The binding site on this Eubacteriales [ribosomal protein bS18]-alanine N-acetyltransferase poses a problem of mixed chemistry. Hydrophobic and aromatic side chains lie among acidic and basic ones, largely on strands and loops, so a binder must cover nonpolar surface while accommodating the charges beside it.

Target sequence: MIVIRTMSERDSSAVWELEKKCFSVPWSEESIRAMFSEKGYWNLTARDDGSLVGYIGMKAVLDEADITNVAVDPDRRRQGIGKMLLRELLAKAGDMGIRRIFLEVRVSNTAARALYEQAGFRTVDVRKNYYEKPKEDAYIMVWENGERS

Starting minibinder, 87 residues: MRKLNDVKRFRVEDEGEVAVRVSRKGKKIAVYLTMVGYDYDGFLLKGFTKVLREPSEEELERAIEEAAEFIRELAKKKGVKLVEIKE

Predicted complex (target, then binder):
């Protein structure tokens, strides 16, 4: 059974291991732990019977936020985990009075882009050569909470 | 809503882009560093955020420059090459 919970500092090692599975340039464990002493970071974990299978995070400033990362265990993809995490994060953002959430996504990442569009994000800008390794443009997408407040 | 207010942009060598962003809610203006999908031992996580209430143009410009100075000093401290992106 997949359970979504607020991330705590004790999740840091598991999140770091997941980062290394998911990304060529993962966040360090120290940086993951340091997040808990900084204001504005809000993170959720997805665990299946205690095993960390995904996480999502955002950084909030005033009534806006940026998605910092969305990670799903490569061996658990296509089971709706990313969708579950995103849905819960948007619900939390609404409860917090956040009106806009921004993200960046590689233009080639059609699966992630479709996920965001289904959740109500829309593209508002293109940033040339935004990403490295490999160098690639990014779509800038926004979600707006006009209905709840 | 049409745009990001990324008033200064920087390329962090081999990592990507960080920006000074200005956001507004009512009478408050926030000046802060964006998250850009990379990590240098908390480089972006320690960030810079300053919230101003009804600032003058001079106060806002000073806060923007403070954020830029913060990223430059942090890059120097971490030994990372930082290049401002100018359009």
């Amino acid at each position: 059974m997949i359970v979504i919970r607020t991330m705590s500092e004790r999740d840091s090692s598991a999140v770091w291991e997941l980062e290394k599975k998911c990304f060529s340039v993962p966040w360090s464990e120290e940086s993951i732990r340091a997040m808990f002493s900084e204001k504005g970071y809000w993170n959720l974990t997805a665990r299946d019977d205690g095993s960390l299978v995904g996480y999502i995070g955002m950084k909030a400033v005033l009534d806006e936020a940026d998605i910092t990362n969305v990670a799903v265990d490569p061996d658990r993809r296509r089971q709706g985990i990313g969708k579950m995490l995103l849905r819960e994060l948007l619900a939390k953002a609404g409860d917090m009075g956040i009106r806009r959430i921004f993200l960046e996504v590689r233009v080639s990442n059609t699966a992630a882009r479709a996920l965001y569009e289904q959740a109500g994000f829309r593209t508002v800008d293109v940033r040339k050569n935004y990403y490295e390794k490999p160098k690639e443009d990014a779509y800038i997408m926004v979600w707006e909470n006009g209905e709840r407040s | 809503m049409r745009k990001l207010n990324d008033v200064k942009r920087f390329r962090v060598e081999d990592e990507g882009e960080v920006a000074v962003r200005v956001s507004r809610k009512g009478k408050k203006i926030a000046v802060y560093l964006t998250m850009v999908g990379y990590d240098y031992d908390g480089f972006l996580l320690k960030g810079f955020t300053k919230v101003l209430r009804e600032p003058s143009e001079e106060e806002l410009e000073r806060a923007i420059e403070e954020a830029a100075e913060f990223i430059r000093e942090l890059a120097k401290k971490k030994g990372v090459k930082l290049v401002e992106i100018k359009e």

None of these binders has been made or assayed; all structures and outcomes are computed. Each candidate carries replacements in the binder and is compared with the parent, the best design up to that point.

## Asp14→Glu

Asp14→Glu is predicted to be tolerated, and the starting design remains the parent. The loop aspartate rests against target Lys133, whereas the longer glutamate forms a salt bridge with it. Binder Leu45 also gains contact with target Ala34, without net benefit.

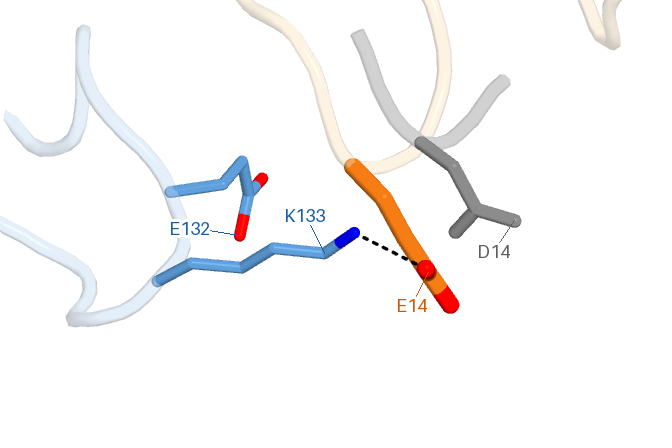
Asp14→Glu, with the old side chain gray, the new one orange, and target Glu132 and Lys133 blue. In every panel, a dashed line is a polar contact in that particular model; some don't hold up in repeat predictions, and the text doesn't count them.

## Glu15→Phe

With Glu15→Phe the modelled interface improves, and this candidate becomes the parent. In strand 2, glutamate grazes target Val25 and Glu132, and phenylalanine only Glu132. Binder Arg11 loses a hydrogen bond to the target Tyr130 backbone. Removing an acid near Glu132 may ease repulsion, but the contacts explain little.

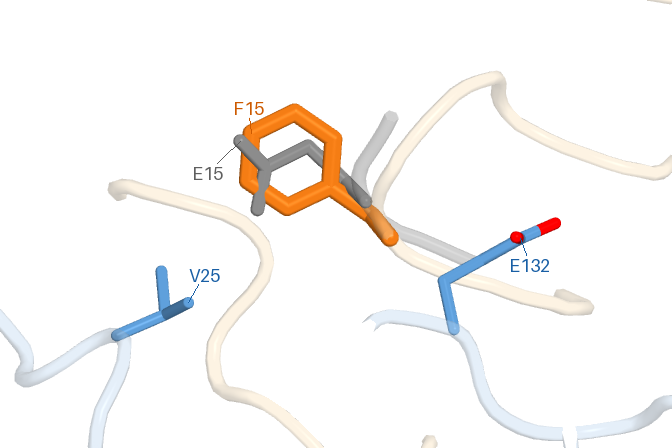
Glu15→Phe, with target Val25 and Glu132.

## Gly42→His + Leu45→Lys

The loop replacements Gly42→His + Leu45→Lys are predicted to be neutral and are not kept. Where glycine merely brushes target Ser31, histidine lies against target Pro26 and Trp27 and hydrogen-bonds to the latter. Lysine largely gives up leucine's packing on target Ser31 and Ala34, so gain and loss may cancel.

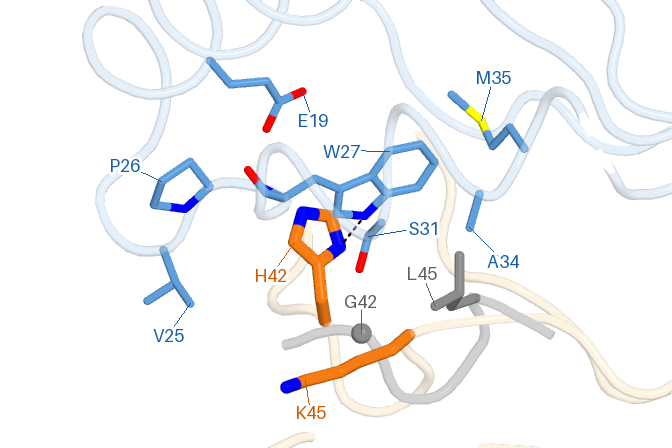
Gly42→His + Leu45→Lys, with target residues including Pro26, Trp27, Ser31 and Ala34.

## Tyr32→Lys

Tyr32→Lys is predicted to be advantageous and is carried forward. This strand 3 position trades packing against target Val61 for a salt bridge with target Asp66. A flexible chain ending in a positive charge probably suits this boundary between nonpolar and acidic surface better than a ring does.

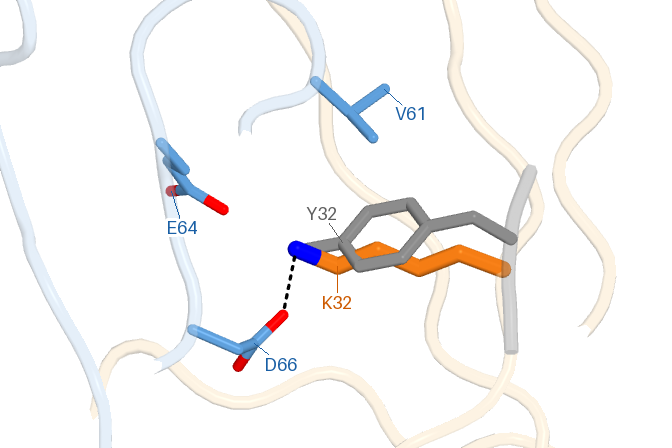
Tyr32→Lys, with target Val61, Glu64 and Asp66.

## Asp14→Trp

Under Asp14→Trp the modelled interface deteriorates, so the parent stands. Both residues touch target Lys133, but the salt bridge that aspartate makes in the current parent disappears. Since glutamate is tolerated here, the position appears to prefer an acid to aromatic bulk.

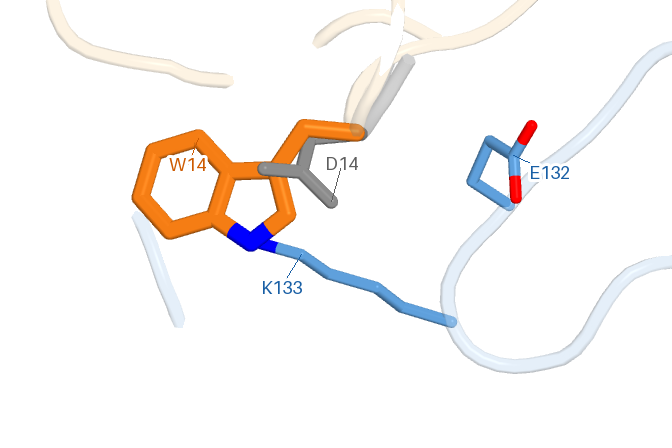
Asp14→Trp, with target Glu132 and Lys133.

## Arg21→Asn

Arg21→Asn is predicted to be damaging and is dropped. From strand 2, arginine forms a salt bridge with target Asp66, while the short, neutral asparagine makes no lasting contact. That ion pair seems to outweigh arginine's proximity to the positive charge of target Arg127.

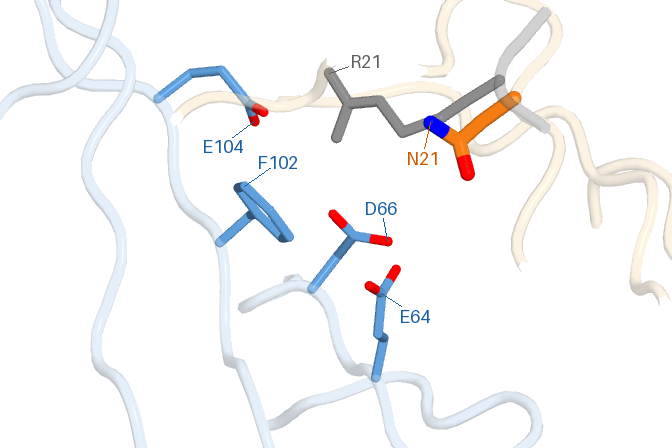
Arg21→Asn, with target Glu64, Asp66, Phe102 and Glu104.

## Arg2→Tyr

Arg2→Tyr improves the modelled interface and joins the parent. Arginine in this N-terminal loop has no consistent partner. Tyrosine settles against target Arg100, Arg122, Val124, Val142 and Glu144 and hydrogen-bonds to Arg122. A ring with a polar tip plausibly suits valines bordered by charged residues.

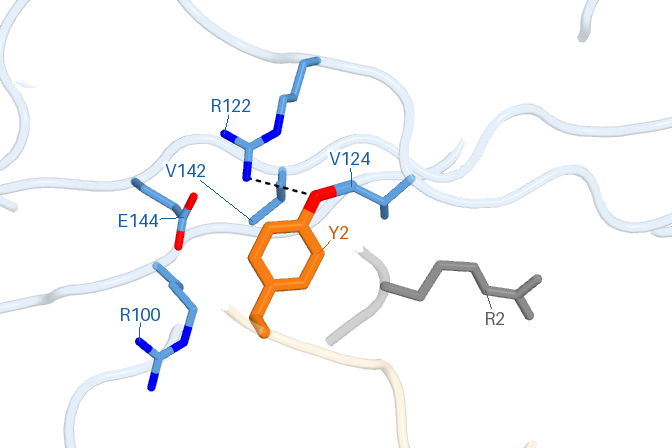
Arg2→Tyr, with the old binder overlaid on the new pose beside target Arg100, Arg122, Val124, Val142 and Glu144.

## Arg11→Leu

The strand 1 replacement Arg11→Leu is predicted to be damaging and is not retained. Arginine skims target Lys128, Asn129 and Glu132, whereas leucine skims only Asn129. Binder Asp14 also loses its backbone hydrogen bond to Glu132, suggesting that arginine helps seat the binder against this polar loop.

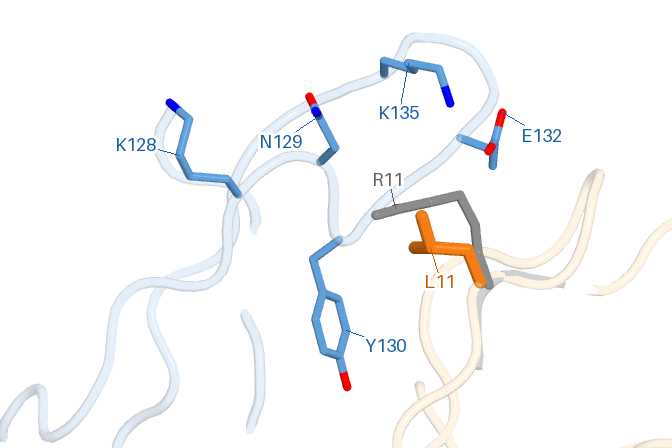
Arg11→Leu, with target residues including Lys128, Asn129 and Glu132.

## Val12→Asn

Val12→Asn leaves the modelled interface about as good as before, and the parent is unchanged. Either strand 1 residue has only marginal contact with target Glu132. Binder Met35 gains a backbone hydrogen bond to target Tyr130, perhaps offsetting contacts that binder Asp14 loses with target Glu132 and Lys133.

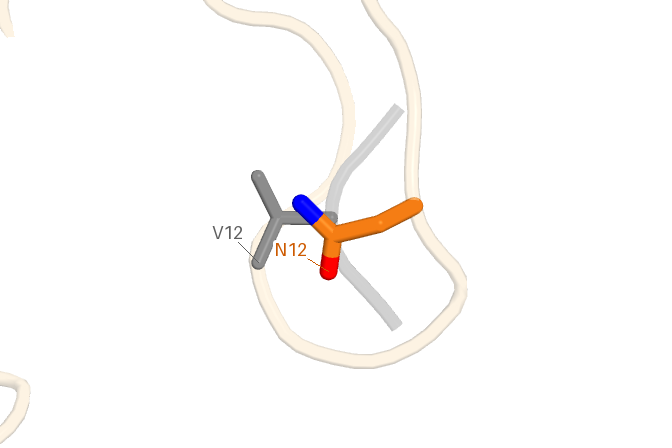
Val12→Asn, with no target residue near enough to be drawn.

## Leu45→Pro

Leu45→Pro is predicted to be tolerated but is not adopted. Proline preserves the loop's packing on target Trp27 and Ser31 and its backbone hydrogen bond to target Tyr41, while exchanging target Met35 for Ala34. New backbone hydrogen bonds to target Lys59 may balance the lost bond between binder Ser23 and target Glu64.

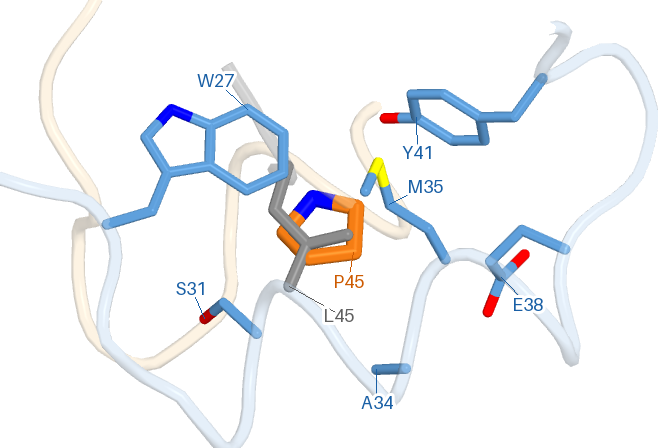
Leu45→Pro, with target residues including Trp27, Ser31, Ala34, Met35 and Tyr41.

## Gly37→Lys

For Gly37→Lys the predicted effect is neutral, so glycine stays. The loop glycine lightly touches target Thr68 and Asn69. Lysine extends toward target Ile67, Thr68, Leu103 and Glu104 but engages none firmly, which may explain the indifference.

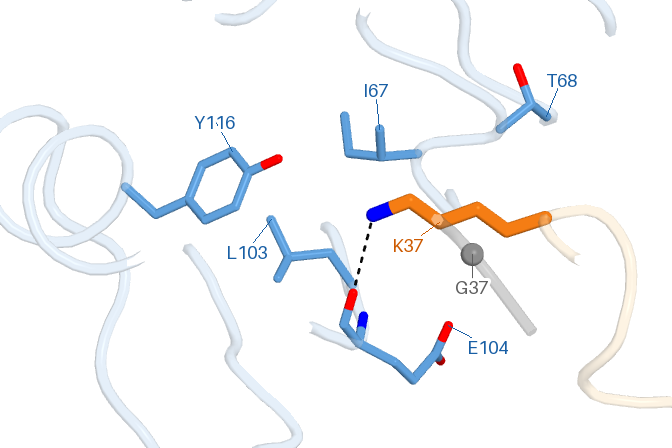
Gly37→Lys, with target Ile67, Thr68, Leu103, Glu104 and Tyr116.

## Arg11→Leu + Glu13→Arg

With Arg11→Leu + Glu13→Arg the modelled interface deteriorates, and neither is kept. Leucine now presses against target Glu132, while loop position 13 stays at that residue's fringe whichever charge it carries. Arg11→Leu is unfavorable alone and may be responsible again; the added arginine forms no compensating salt bridge.

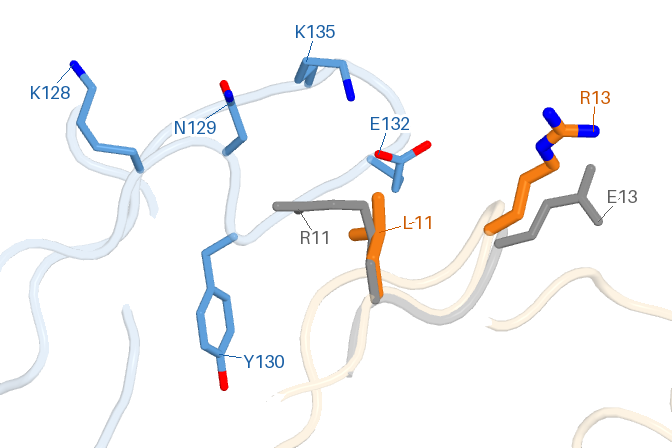
Arg11→Leu + Glu13→Arg, with target residues including Asn129, Glu132 and Lys135.

## Ala30→Val

Ala30→Val is predicted to be damaging, leaving the parent in place. Alanine in strand 3 contacts target Leu62, and valine adds target Val61. However, binder Ser23 loses its hydrogen bond to target Glu64, and binder Lys25 leaves target Asp63 to pair with Glu64, near the like charge of target Arg100. The branched side chain may crowd a close fit.

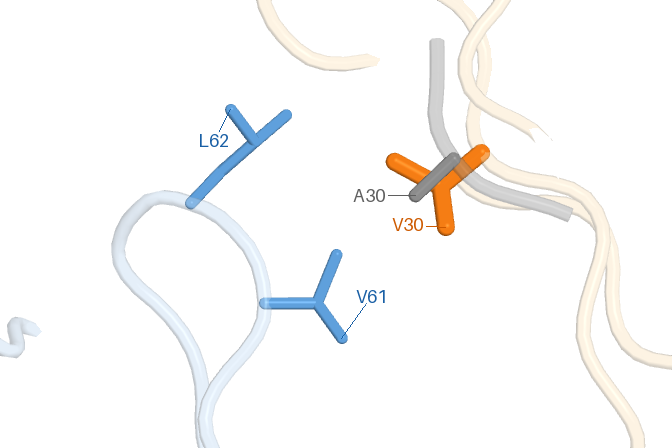
Ala30→Val, with target Val61 and Leu62.

## Glu17→Arg

The charge reversal Glu17→Arg is predicted to be severely damaging and is discarded. This strand 2 position keeps its packing and backbone hydrogen bond with target Tyr130 but loses the salt bridge to target Arg127. Binder Asp14 also loses its backbone bond to target Glu132. A new hydrogen bond to the target Asn129 backbone does not compensate, suggesting that the negative charge is important.

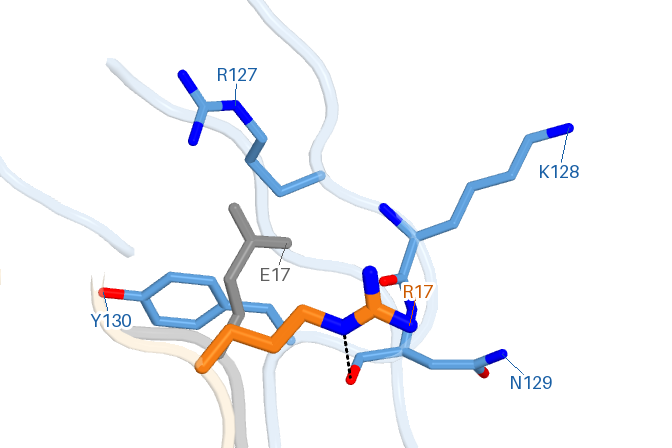
Glu17→Arg, with target Arg127, Lys128, Asn129 and Tyr130.

## Lys3→Leu + Met35→Arg

Together, Lys3→Leu + Met35→Arg are predicted to be advantageous, and both loop replacements enter the parent. Leucine meets target Glu144, where lysine has no stable contact. Methionine only grazes target Glu104 and Tyr130, whereas arginine lies against target Tyr130 and Tyr131, rings that can favor a flat, cationic group. Binder Val36 gains contact with target Asp66, although binder Asp14 loses its salt bridge to target Lys133. Neither replacement can be credited alone.

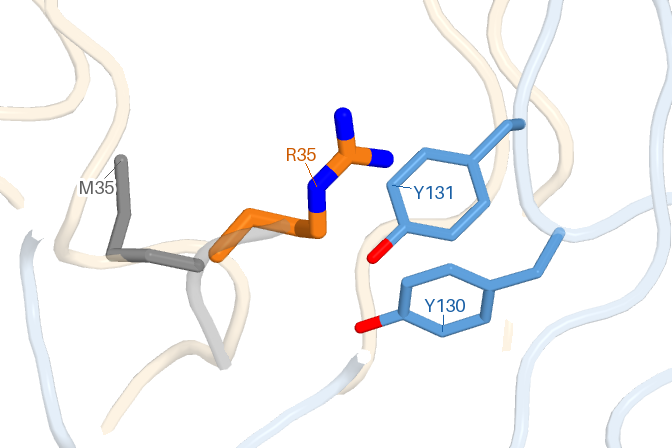
Met35→Arg, with target Tyr130 and Tyr131.

## Lys25→Phe

After Lys25→Phe the modelled interface deteriorates, so lysine remains in strand 2. Both residues contact target Leu62 and Asp63, and phenylalanine also reaches target Glu64. Among other shifts, binder Ala30 loses target Leu62 and binder Leu4 loses target Val124. A bulky, uncharged ring probably fits this acidic turn less well.

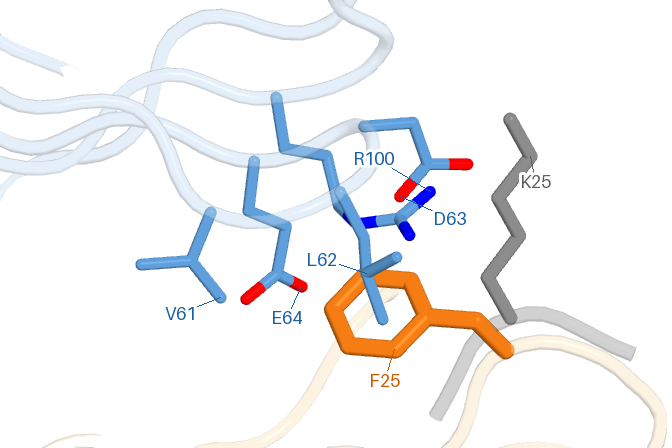
Lys25→Phe, with target residues including Leu62, Asp63 and Glu64.

## Phe15→Asn

Phe15→Asn is predicted to be strongly damaging, and the parent is retained. Both side chains only brush target Tyr130 and Glu132, so direct contacts do not explain the loss. Binder Asp14 loses its backbone hydrogen bond to Glu132, and binder Gly37 and Asp39 lose contacts with target Trp27. Phenylalanine, which outranks both glutamate and asparagine, may help hold these binder loops in place.

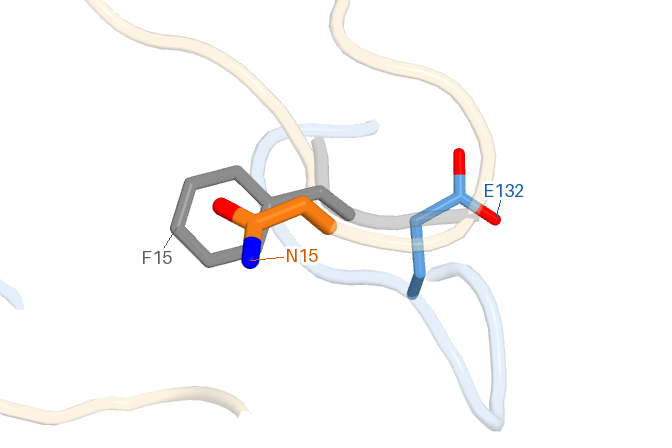
Phe15→Asn, with target Glu132.

## The resulting design and the target's preferences

The best design carries Arg2→Tyr + Lys3→Leu + Glu15→Phe + Tyr32→Lys + Met35→Arg. It ranks far above the start, with a confidently predicted interface.

Final sequence: MYLLNDVKRFRVEDFGEVAVRVSRKGKKIAVKLTRVGYDYDGFLLKGFTKVLREPSEEELERAIEEAAEFIRELAKKKGVKLVEIKE

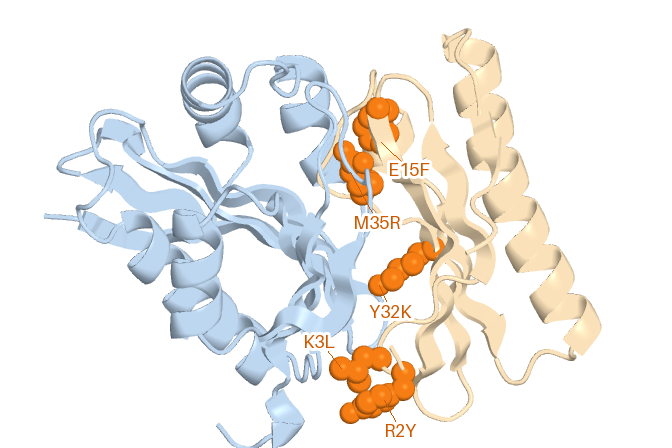
The final complex, with the target pale blue, the binder pale orange, and side chains that differ from the start as orange spheres.

The predictions favor matched charges along the binder's strands: Glu17 opposite target Arg127, Arg21 and Lys32 opposite target Asp66, and Lys25 beside target Asp63. Near the target loop from Lys128 to Lys133, they prefer arginine at binder position 11, an acid at 14 and phenylalanine at 15, despite that ring's sparse contacts. Tyrosine is favored at position 2, although its contacts do not persist in the final model, and Leu3 and Arg35 are favored as a pair.

Nonpolar packing completes the modelled interface, with binder Leu4 on target Phe102, Val124 and Ile140, a small Ala30 against target Leu62, and leucine or proline at position 45 against target Trp27. The predictions most strongly disfavor a positive charge at binder position 17 and a small polar residue at 15. They also weigh against aromatic bulk at 14 or 25, branching at 30, leucine at 11 and a short, neutral side chain at 21.